Mutating an antibody Fv against a CopY family regulator

Target, a bacterial CopY family transcriptional regulator: MSKSAKFEGYGKLLGSLEQDIMELLWNKGEASGREVHANIASSRQVALTTVLTVLERLAKKGLVRKTKGESVFLFRPGYTRDEFARAVSQDVFKGIMDISSSGICASFVDALADADPDELERLSALIDSKKRELQEKEGK

Starting Fv: VH: QVQLQESGPGLVKPSQTLSLTCSFSGFSLTDDDVAVGWIRQPSGKGLEWLAHINQFLFPRYNPSLKSRLTISKDTSKNQVSLKITSVTAADTAVYFCARVTGSYFWLPSWGQGTLVTVSS VL: DIQMTQSTSSLSASVGDRVTITCRASQSIGDFLNWYQQKPGKAVKLLIYWVDDLESGVPSRFSGSGSGTDYTLTISSLQQEDFATYFCQQDDSPHLTFGQGTKLEIK

The two are predicted to dock like this:
């Protein structure tokens, strides 16, 4: 069973060029529009004006923050890669859980155990941590 | 034409949950560059940011209060709500909601505020 | 969290005076500094964003400056309607913080 369409990076929230730009910014930390274009243009035919338009759209989505720099605007990620990946993962998982919560959880644990058994212990710790967090929100 | 209106209980007893609703008009959470946030001000004191939410990403919370805060949205009703659990007298304040830019996090439009008093 | 400090809590001035209000960040915040005006019984009003860009409808007598950790709001010729409390705010961190406020009172 292929899962590539559901987990190919950030595809449901980002177009292909947006995704490339976000990965660049997560790696560089901060860059001008020209720097983003120069890096993207090495592997993709795209105009500078197109890159600038996409950066402005990412800024309006809150995924990129613009700052004035010394002589040009600079762009940086508004969210870390891990923060964004968590948001995407939660949205996708919620959609799948609405179909069959018990079946999906069992399948996920089985697949994780087969692919990376050491992650099972990490998952168990995360579940315990989340249980404690929910008890605290209930005001215990 | 942008307007925000806070509504809340006025008086809440200690240990209870404070619930606030922001109703707004002149914009939608589906618009570009939009978030809605909550700020509070204890009497005679400064402003404290609590949380904000947009249509796209998970909410952000003031880390000192995160375990007690829940922000939620109802986009079709143009409403954003905030809950604060386990309140104490320290939570007595005027509570404001505001439009936040989604890209730069300044607050171009604010409500008038609603006073919430935590008292036994 | 990034602490914002307005060392002057209250400032007295007369109509026509040039007034300067200062704000200091606990770390460098670059261009991510905004200014607000609050009058009793009124909604808080954004004055300046990005250090020195005036919000639409804000009179040109208001200006901002600064960089790094030190920022100022200047009112070039104080008007009667400018008596209010002024707050700085940083948005370099997604965990927004405000200064304590500077109350501008009539002398």
């Amino acid at each position: 069973m292929s899962k590539s369409a559901k987990f190919e990076g950030y595809g449901k929230l980002l177009g292909s060029l947006e995704q490339d730009i976000m990965e660049l910014l997560w790696n560089k930390g901060e860059a001008s529009g020209r720097e983003v274009h120069a890096n993207i243009a090495s592997s993709r035919q795209v105009a500078l004006t197109t890159v600038l338009t996409v950066l402005e759209r990412l800024a309006k989505k809150g995924l990129v923050r613009k700052t004035k720099g010394e002589s040009v605007f600079l762009f940086r990620p508004g969210y870390t890669r891990d923060e964004f990946a968590r948001a995407v993962s939660q949205d996708v998982f919620k959609g799948i859980m609405d179909i069959s919560s018990s079946g999906i959880c069992a399948s996920f644990v089985d697949a994780l155990a087969d692919a990376d058994p050491d992650e099972l212990e990490r998952l168990s710790a995360l579940i315990d941590s989340k249980k404690r967090e929910l008890q605290e929100k209930e005001g215990k | 034409q942008v307007q925000l209106q806070e509504s809340g209980p006025g008086l809440v007893k200690p240990s209870q949950t404070l619930s606030l609703t922001c109703s707004f008009s002149g914009f939608s959470l589906t618009d570009d560059d939009v978030a809605v946030g909550w700020i509070r001000q204890p009497s005679g004191k400064g402003l404290e940011w609590l949380a904000h939410i947009n249509q796209f990403l998970f909410p952000r919370y003031n880390p000192s209060l995160k375990s007690r805060l829940t922000i939620s949205k109802d986009t079709s009703k143009n409403q954003v709500s905030l809950k604060i659990t386990s309140v104490t007298a320290a939570d007595t304040a005027v509570y404001f909601c505001a439009r936040v830019t989604g890209s730069y996090f300044w607050l171009p439009s604010w409500g008038q505020g609603t006073l919430v008093t935590v008292s036994s | 969290d990034i602490q914002m400090t307005q060392s002057t809590s209250s400032l007295s001035a007369s109509v026509g005076d040039r007034v300067t209000i200062t704000c200091r960040a606990s770390q460098s915040i670059g261009d991510f500094l905004n200014w607000y005006q609050q009058k009793p019984g009124k909604a808080v009003k954004l004055l300046i964003y990005w250090v020195d860009d005036l919000e639409s409808g804000v009179p040109s007598r208001f200006s901002g400056s600064g960089s790094g950790t030190d920022y100022t709001l200047t009112i070039s010729s104080l008007q009667q309607e400018d008596f209010a409390t002024y707050f700085c705010q940083q948005d370099d961190s997604p965990h927004l913080t405000f200064g304590q406020g500077t109350k501008l009172e009539i002398k």

The site is rich in basic side chains: K60 and K61 on a helix, and R65, K66, K68 and R76 on strands. Loop residue Y79 and helix residue A87 offer a less polar surface. Binder residues carry H: for the heavy chain or L: for the light chain, target residues have no prefix, and numbering runs sequentially along each chain. All structures and binding effects here, however plausible, are computed rather than measured.

1. What does H:D33L+H:Y104T, in CDR-H1 and CDR-H3, do to the starting design? Result: Predicted binding is weaker. Originally, H:D33 rests against K60 with a hydrogen bond between their backbones, while H:Y104 lies against K66 and bonds to R65 through its own backbone. The variant cannot be placed reliably. Removing an acid beside a lysine may be costly, but this step does not separate the mutations.

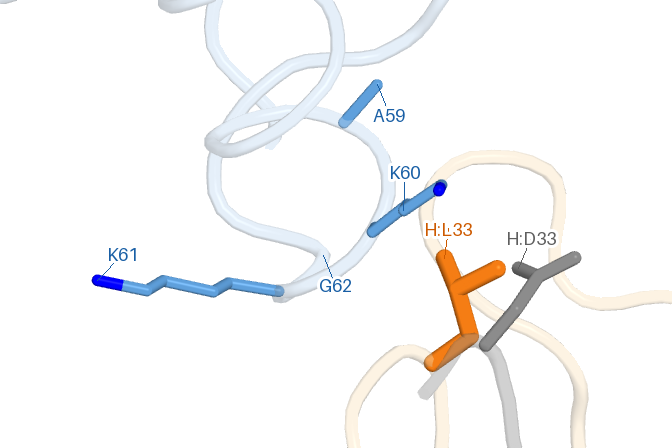
H:D33L near A59, K60, K61 and G62, with the old side chain gray, the new one orange and target residues blue. In every panel, a dashed line is a polar contact in that particular model; the text counts only contacts that most of the models share.

2. How does H:F56V+H:R60M, both in CDR-H2, compare with the start? Result: The pair is expected to hurt. H:F56 contacts L13 and K61, while H:R60 hydrogen-bonds to the G78 backbone, leans on Y79 and forms a salt bridge with E83. The new pose is uncertain, but valine's shorter reach and methionine's lack of charge or hydrogen-bond donors could each contribute.

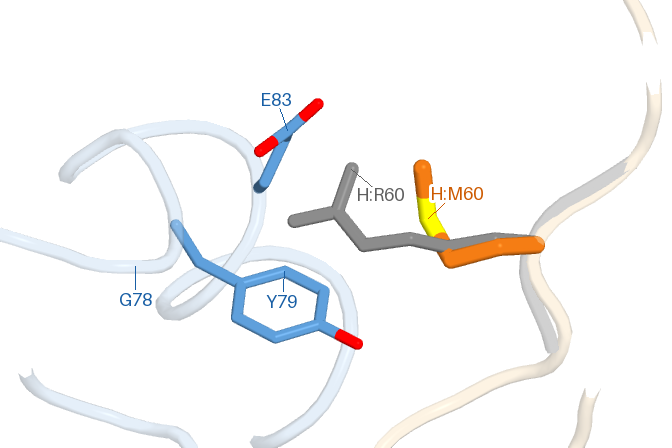
H:R60M with G78, Y79 and E83, the variant laid onto the earlier design's pose.

3. What follows from H:S103F+H:F105E in CDR-H3? Result: A predicted loss, so the start remains the best design so far. H:S103 sits against A59, and H:F105 against R65. Glutamate might seem a natural partner for arginine, yet no dependable pose emerges. Crowding at H:103 or loss of the ring at H:105 may outweigh any attraction.

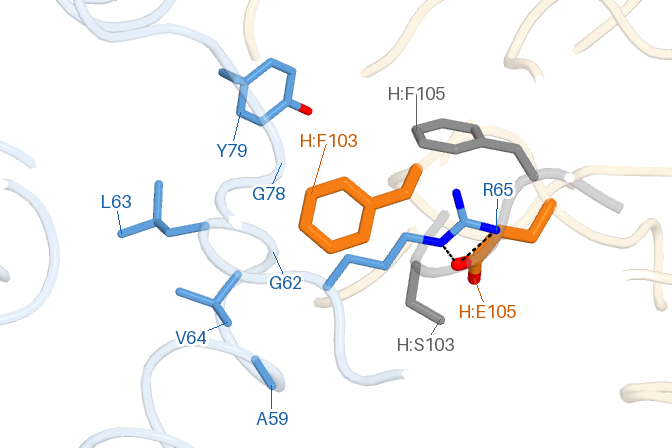
H:S103F+H:F105E with A59, V64, R65 and neighbouring target residues.

4. What is the effect of H:L57M+L:F32H, in CDR-H2 and CDR-L1? Result: Predicted binding is stronger, and both mutations are carried forward. H:L57 touches Y79, whereas the methionine finds no consistent partner. L:F32 spans R65, T67 and R76, whereas the smaller, more polar histidine keeps only T67. L:D31 also loses its hydrogen bond to the K68 backbone, and L:W50 its contact with K66. These contacts do not explain the gain.

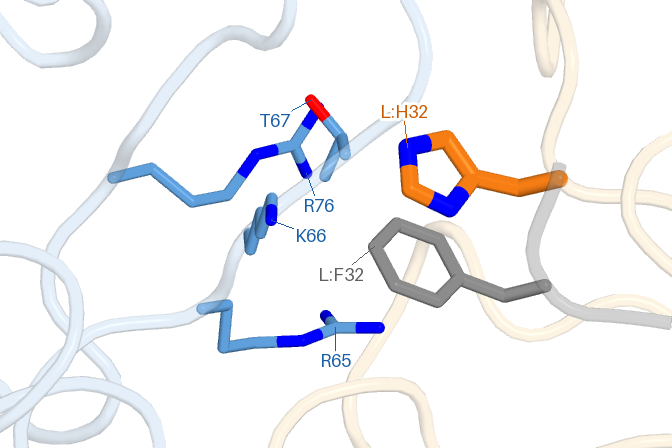
L:F32H with R65, K66, T67 and R76.

5. How does this design respond to H:S103Y+L:D92T, in CDR-H3 and CDR-L3? Result: The predicted loss is large, and the pair is dropped. Beforehand, H:S103 touches A59, while L:D92 forms a salt bridge with R76 and bonds through its backbone to R65 and R76. The variant's placement is unresolved. Threonine cannot supply the charge, and tyrosine may be too bulky for the serine's place.

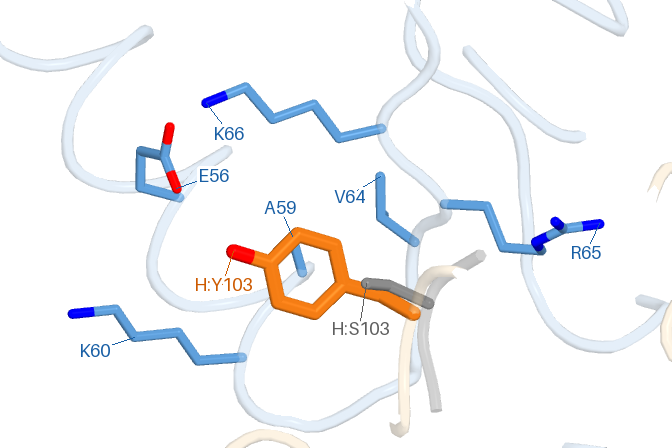
H:S103Y with E56, A59, K60, V64, R65 and K66.

6. What happens with H:D32I alone, in CDR-H1? Result: It is expected to hurt and is not kept. The aspartate lies against K60, but the isoleucine variant has no trustworthy pose to compare. An acid probably suits the neighbouring lysine better than a branched hydrocarbon does.

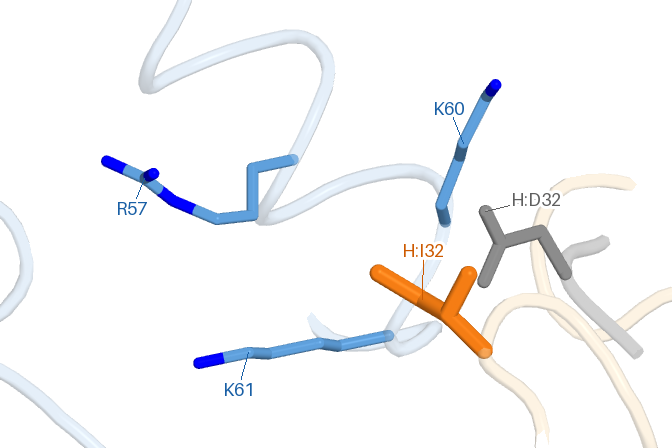
H:D32I with R57, K60 and K61.

7. What happens with L:D31Y alone, in CDR-L1? Result: It is expected to help and joins the best design so far. The aspartate by now only rests against K68. Tyrosine keeps that contact and extends over loop residues G69 and E70, while H:M57 picks up F84 and H:F58 picks up E83. A broad ring seems to cover this loop better, and removing negative charge near E70 may also contribute.

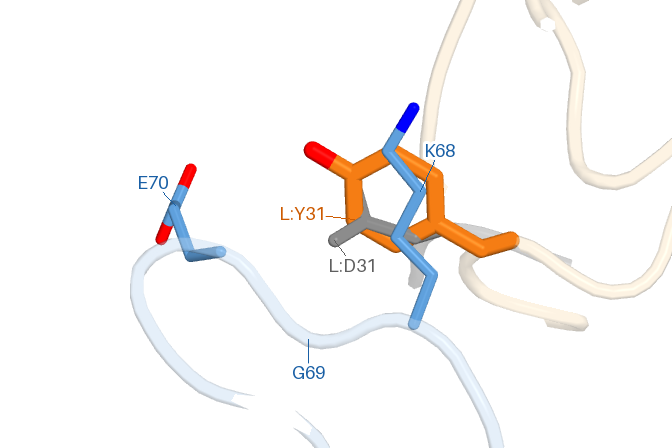
L:D31Y with K68, G69 and E70.

8. How does H:R60L in CDR-H2 fare? Result: Predicted binding is weaker, so arginine stays. Leucine still touches Y79 but gives up the hydrogen bond to the G78 backbone and the salt bridge with E83. The backbone bond between H:D33 and K60 also disappears, as does the contact of H:F58 with E83. Packing alone apparently cannot replace arginine's polar head, which is consistent with step 2.

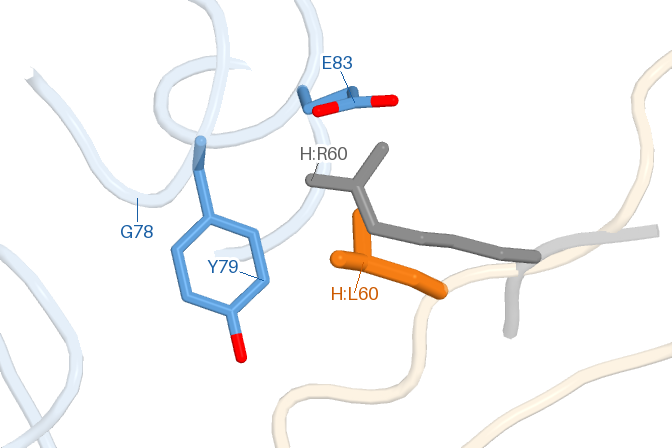
H:R60L with G78, Y79 and E83.

9. What comes of H:F58P+L:P94N, in CDR-H2 and CDR-L3? Result: A predicted gain, and both are kept. H:F58 lies along E83, R86 and A87, while the compact proline meets Y10, Y79 and A87 and bonds to Y79 through its backbone. L:P94 has no stable partner, but asparagine's amide hydrogen-bonds to R65 and the G78 backbone. Elsewhere, H:M57 reaches G62, H:S103 pairs backbones with K66, and the L:S93 backbone bonds to R65. The loops may be seated more snugly, through either mutation or both.

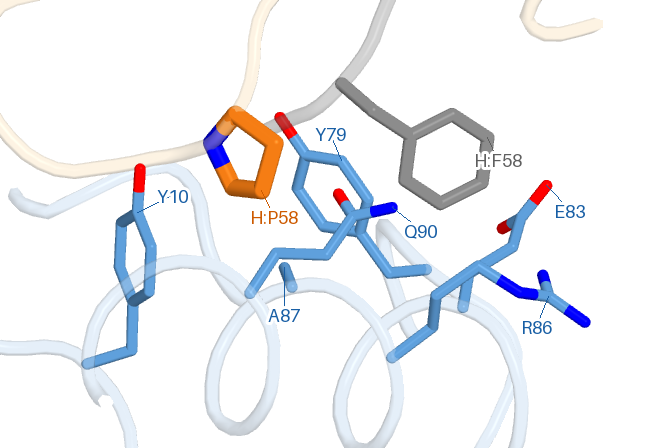
H:F58P with Y10, Y79, E83, R86, A87 and Q90.

10. What does H:S103D+H:F105W do in CDR-H3? Result: Predicted binding is far weaker, and neither is retained. Aspartate touches K66 but lacks serine's backbone bond to it and its contact with A59. Tryptophan lies against R65 as phenylalanine does, yet the H:Y104 backbone loses its bond to R65. The larger side chains probably disturb the loop's fit along the strand, despite the complementary charge.

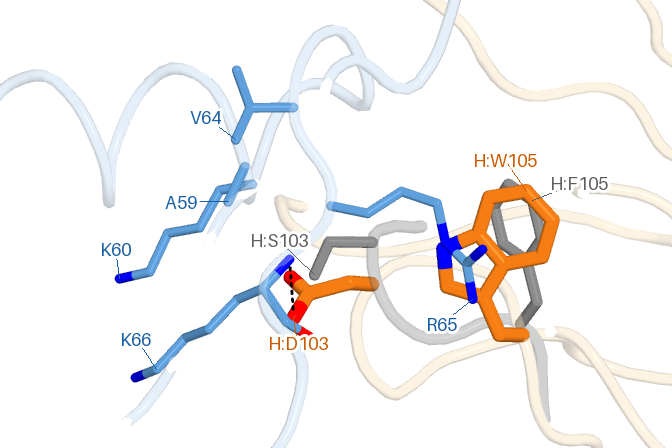
H:S103D+H:F105W with A59, K60, V64, R65 and K66.

11. What about H:G102D+H:F105I in the same loop? Result: This pair is expected to hurt and is set aside. Glycine only grazes G62, and aspartate merely brushes K60, K61 and G62. Isoleucine keeps the R65 contact. Although the H:L69 backbone gains a bond to K137, H:D32 loses a salt bridge with K60, H:M57 leaves G62, and H:P58 stops packing against Y79. Glycine's flexibility or phenylalanine's flat face may matter for positioning the neighbouring loops.

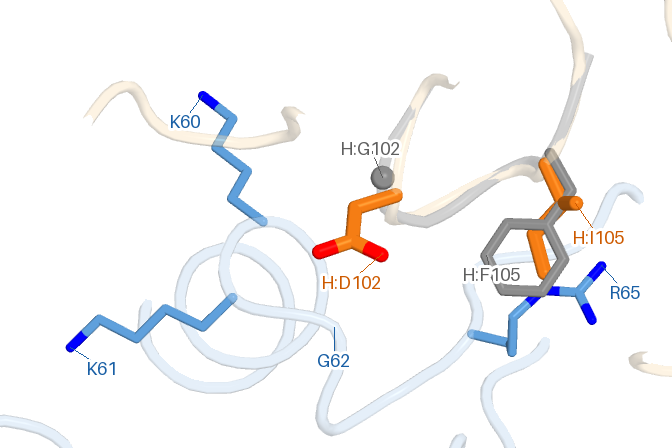
H:G102D+H:F105I with K60, K61, G62 and R65.

12. How does L:Y31F+L:D92G, in CDR-L1 and CDR-L3, compare? Result: A predicted loss leaves the best design so far unchanged. Phenylalanine covers K68 and G69, as tyrosine does, and also touches E70. Glycine preserves the backbone bond to R76 but cannot form aspartate's salt bridge. The missing charge is the likelier cause, in line with step 5, though neither step isolates it.

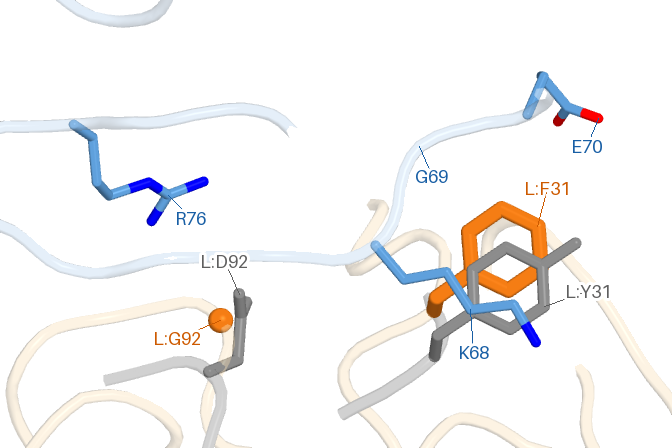
L:Y31F+L:D92G with K68, G69, E70 and R76.

13. What is the effect of H:N54K+L:D91Y, in CDR-H2 and CDR-L3? Result: The pair is expected to hurt greatly and is discarded. H:N54 sits at the fringe of K61 and G62, and the L:D91 backbone bonds to R65. The new contacts cannot be read with confidence. Adding positive charge near K61 and replacing an acid near R65 with a bulky ring could both suit this basic surface poorly.

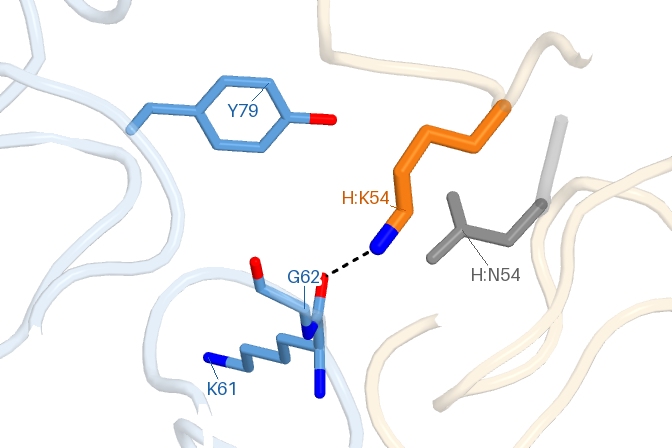
H:N54K with K61, G62 and Y79.

14. What follows from H:P58R in CDR-H2? Result: A large predicted loss, so proline stays. Proline's packing against Y10, Y79 and A87 and its backbone bond to Y79 give way to an arginine close to R86 and K130. H:M57 gains A87 but loses G62, and the H:L69 backbone bonds to K137. Meanwhile, the H:D32 salt bridge with K60 and the H:S103 backbone bond with K66 vanish. Repulsion between like charges probably compounds the lost fit.

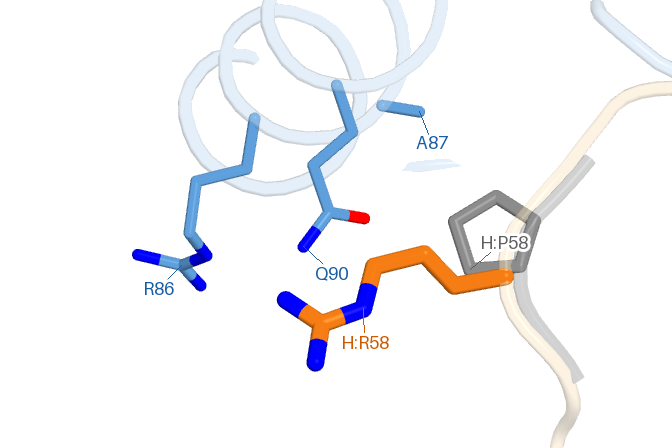
H:P58R with R86, A87 and Q90, the old binder laid onto the new pose.

15. How does H:N54Q in CDR-H2 fare? Result: Predicted binding is about the same, and asparagine is retained. Both amides skim K61 and G62, and the longer glutamine also brushes Y79. This peripheral position seems to tolerate a little extra length in a neutral side chain.

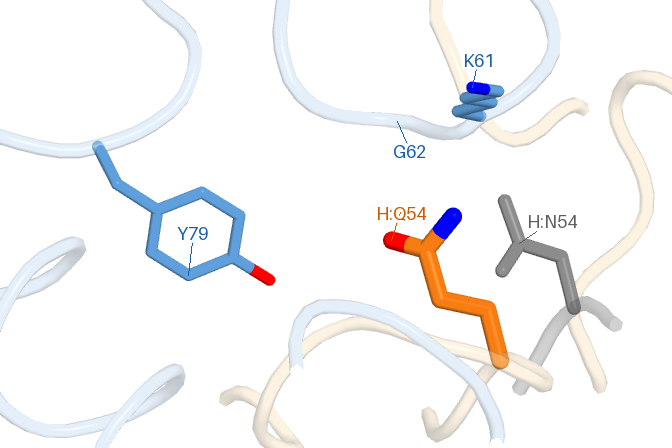
H:N54Q with K61, G62 and Y79.

16. What comes of H:F56Y+H:Y104T, in CDR-H2 and CDR-H3? Result: Predicted binding is stronger, and both are adopted. H:Y56 rests on K61 just as phenylalanine does. H:T104 keeps the K66 contact without the earlier backbone bond to R65, and L:S93 also loses its bond to R65. The contacts leave the gain unexplained. Since H:Y104T is tolerated here, H:D33L becomes the likelier cause of the loss in step 1, although the surrounding sequence differs.

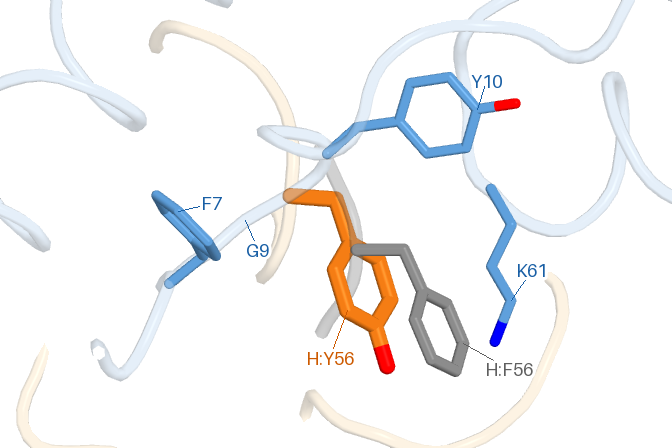
H:F56Y with F7, G9, Y10 and K61.

The best design overall is that of step 16, carrying H:F56Y+H:L57M+H:F58P+H:Y104T+L:D31Y+L:F32H+L:P94N. Its interface is modelled with confidence, and its predicted binding is far stronger than that of the start.

Final Fv: VH: QVQLQESGPGLVKPSQTLSLTCSFSGFSLTDDDVAVGWIRQPSGKGLEWLAHINQYMPPRYNPSLKSRLTISKDTSKNQVSLKITSVTAADTAVYFCARVTGSTFWLPSWGQGTLVTVSS VL: DIQMTQSTSSLSASVGDRVTITCRASQSIGYHLNWYQQKPGKAVKLLIYWVDDLESGVPSRFSGSGSGTDYTLTISSLQQEDFATYFCQQDDSNHLTFGQGTKLEIK

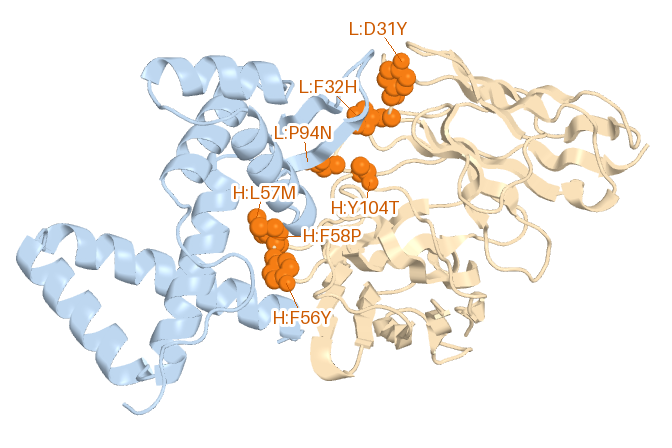
The whole final complex, target pale blue and binder pale orange, with side chains that differ from the start as orange spheres.

For this target, the predictions favor acids placed where they meet its basic residues: H:D32 at K60, L:D91 at R65 and L:D92 at R76. L:D52 and L:D53 likewise pair with K68, though no step tests them. Around the G78 and Y79 loop, they favor hydrogen-bond donors at H:R60 and L:N94, beside nonpolar packing from H:M57 and compact H:P58. Aromatic rings appear to suit H:56 against K61, H:105 against R65 and L:31 over K68 and G69, with L:H32 and L:W50 covering T67. H:D33 and the small H:S103 supply backbone pairing with K60 and K66.

The predictions argue against stripping the acid from H:32 or L:92, making H:60 hydrophobic, or adding positive charge at H:58 and perhaps H:54. Every variant that enlarges H:S103 or replaces H:F105 also brings a predicted loss, though always with a second mutation present. Extra negative charge is no general remedy: every pair that puts an acid into CDR-H3 is expected to hurt, and at L:31 the predictions prefer tyrosine to aspartate.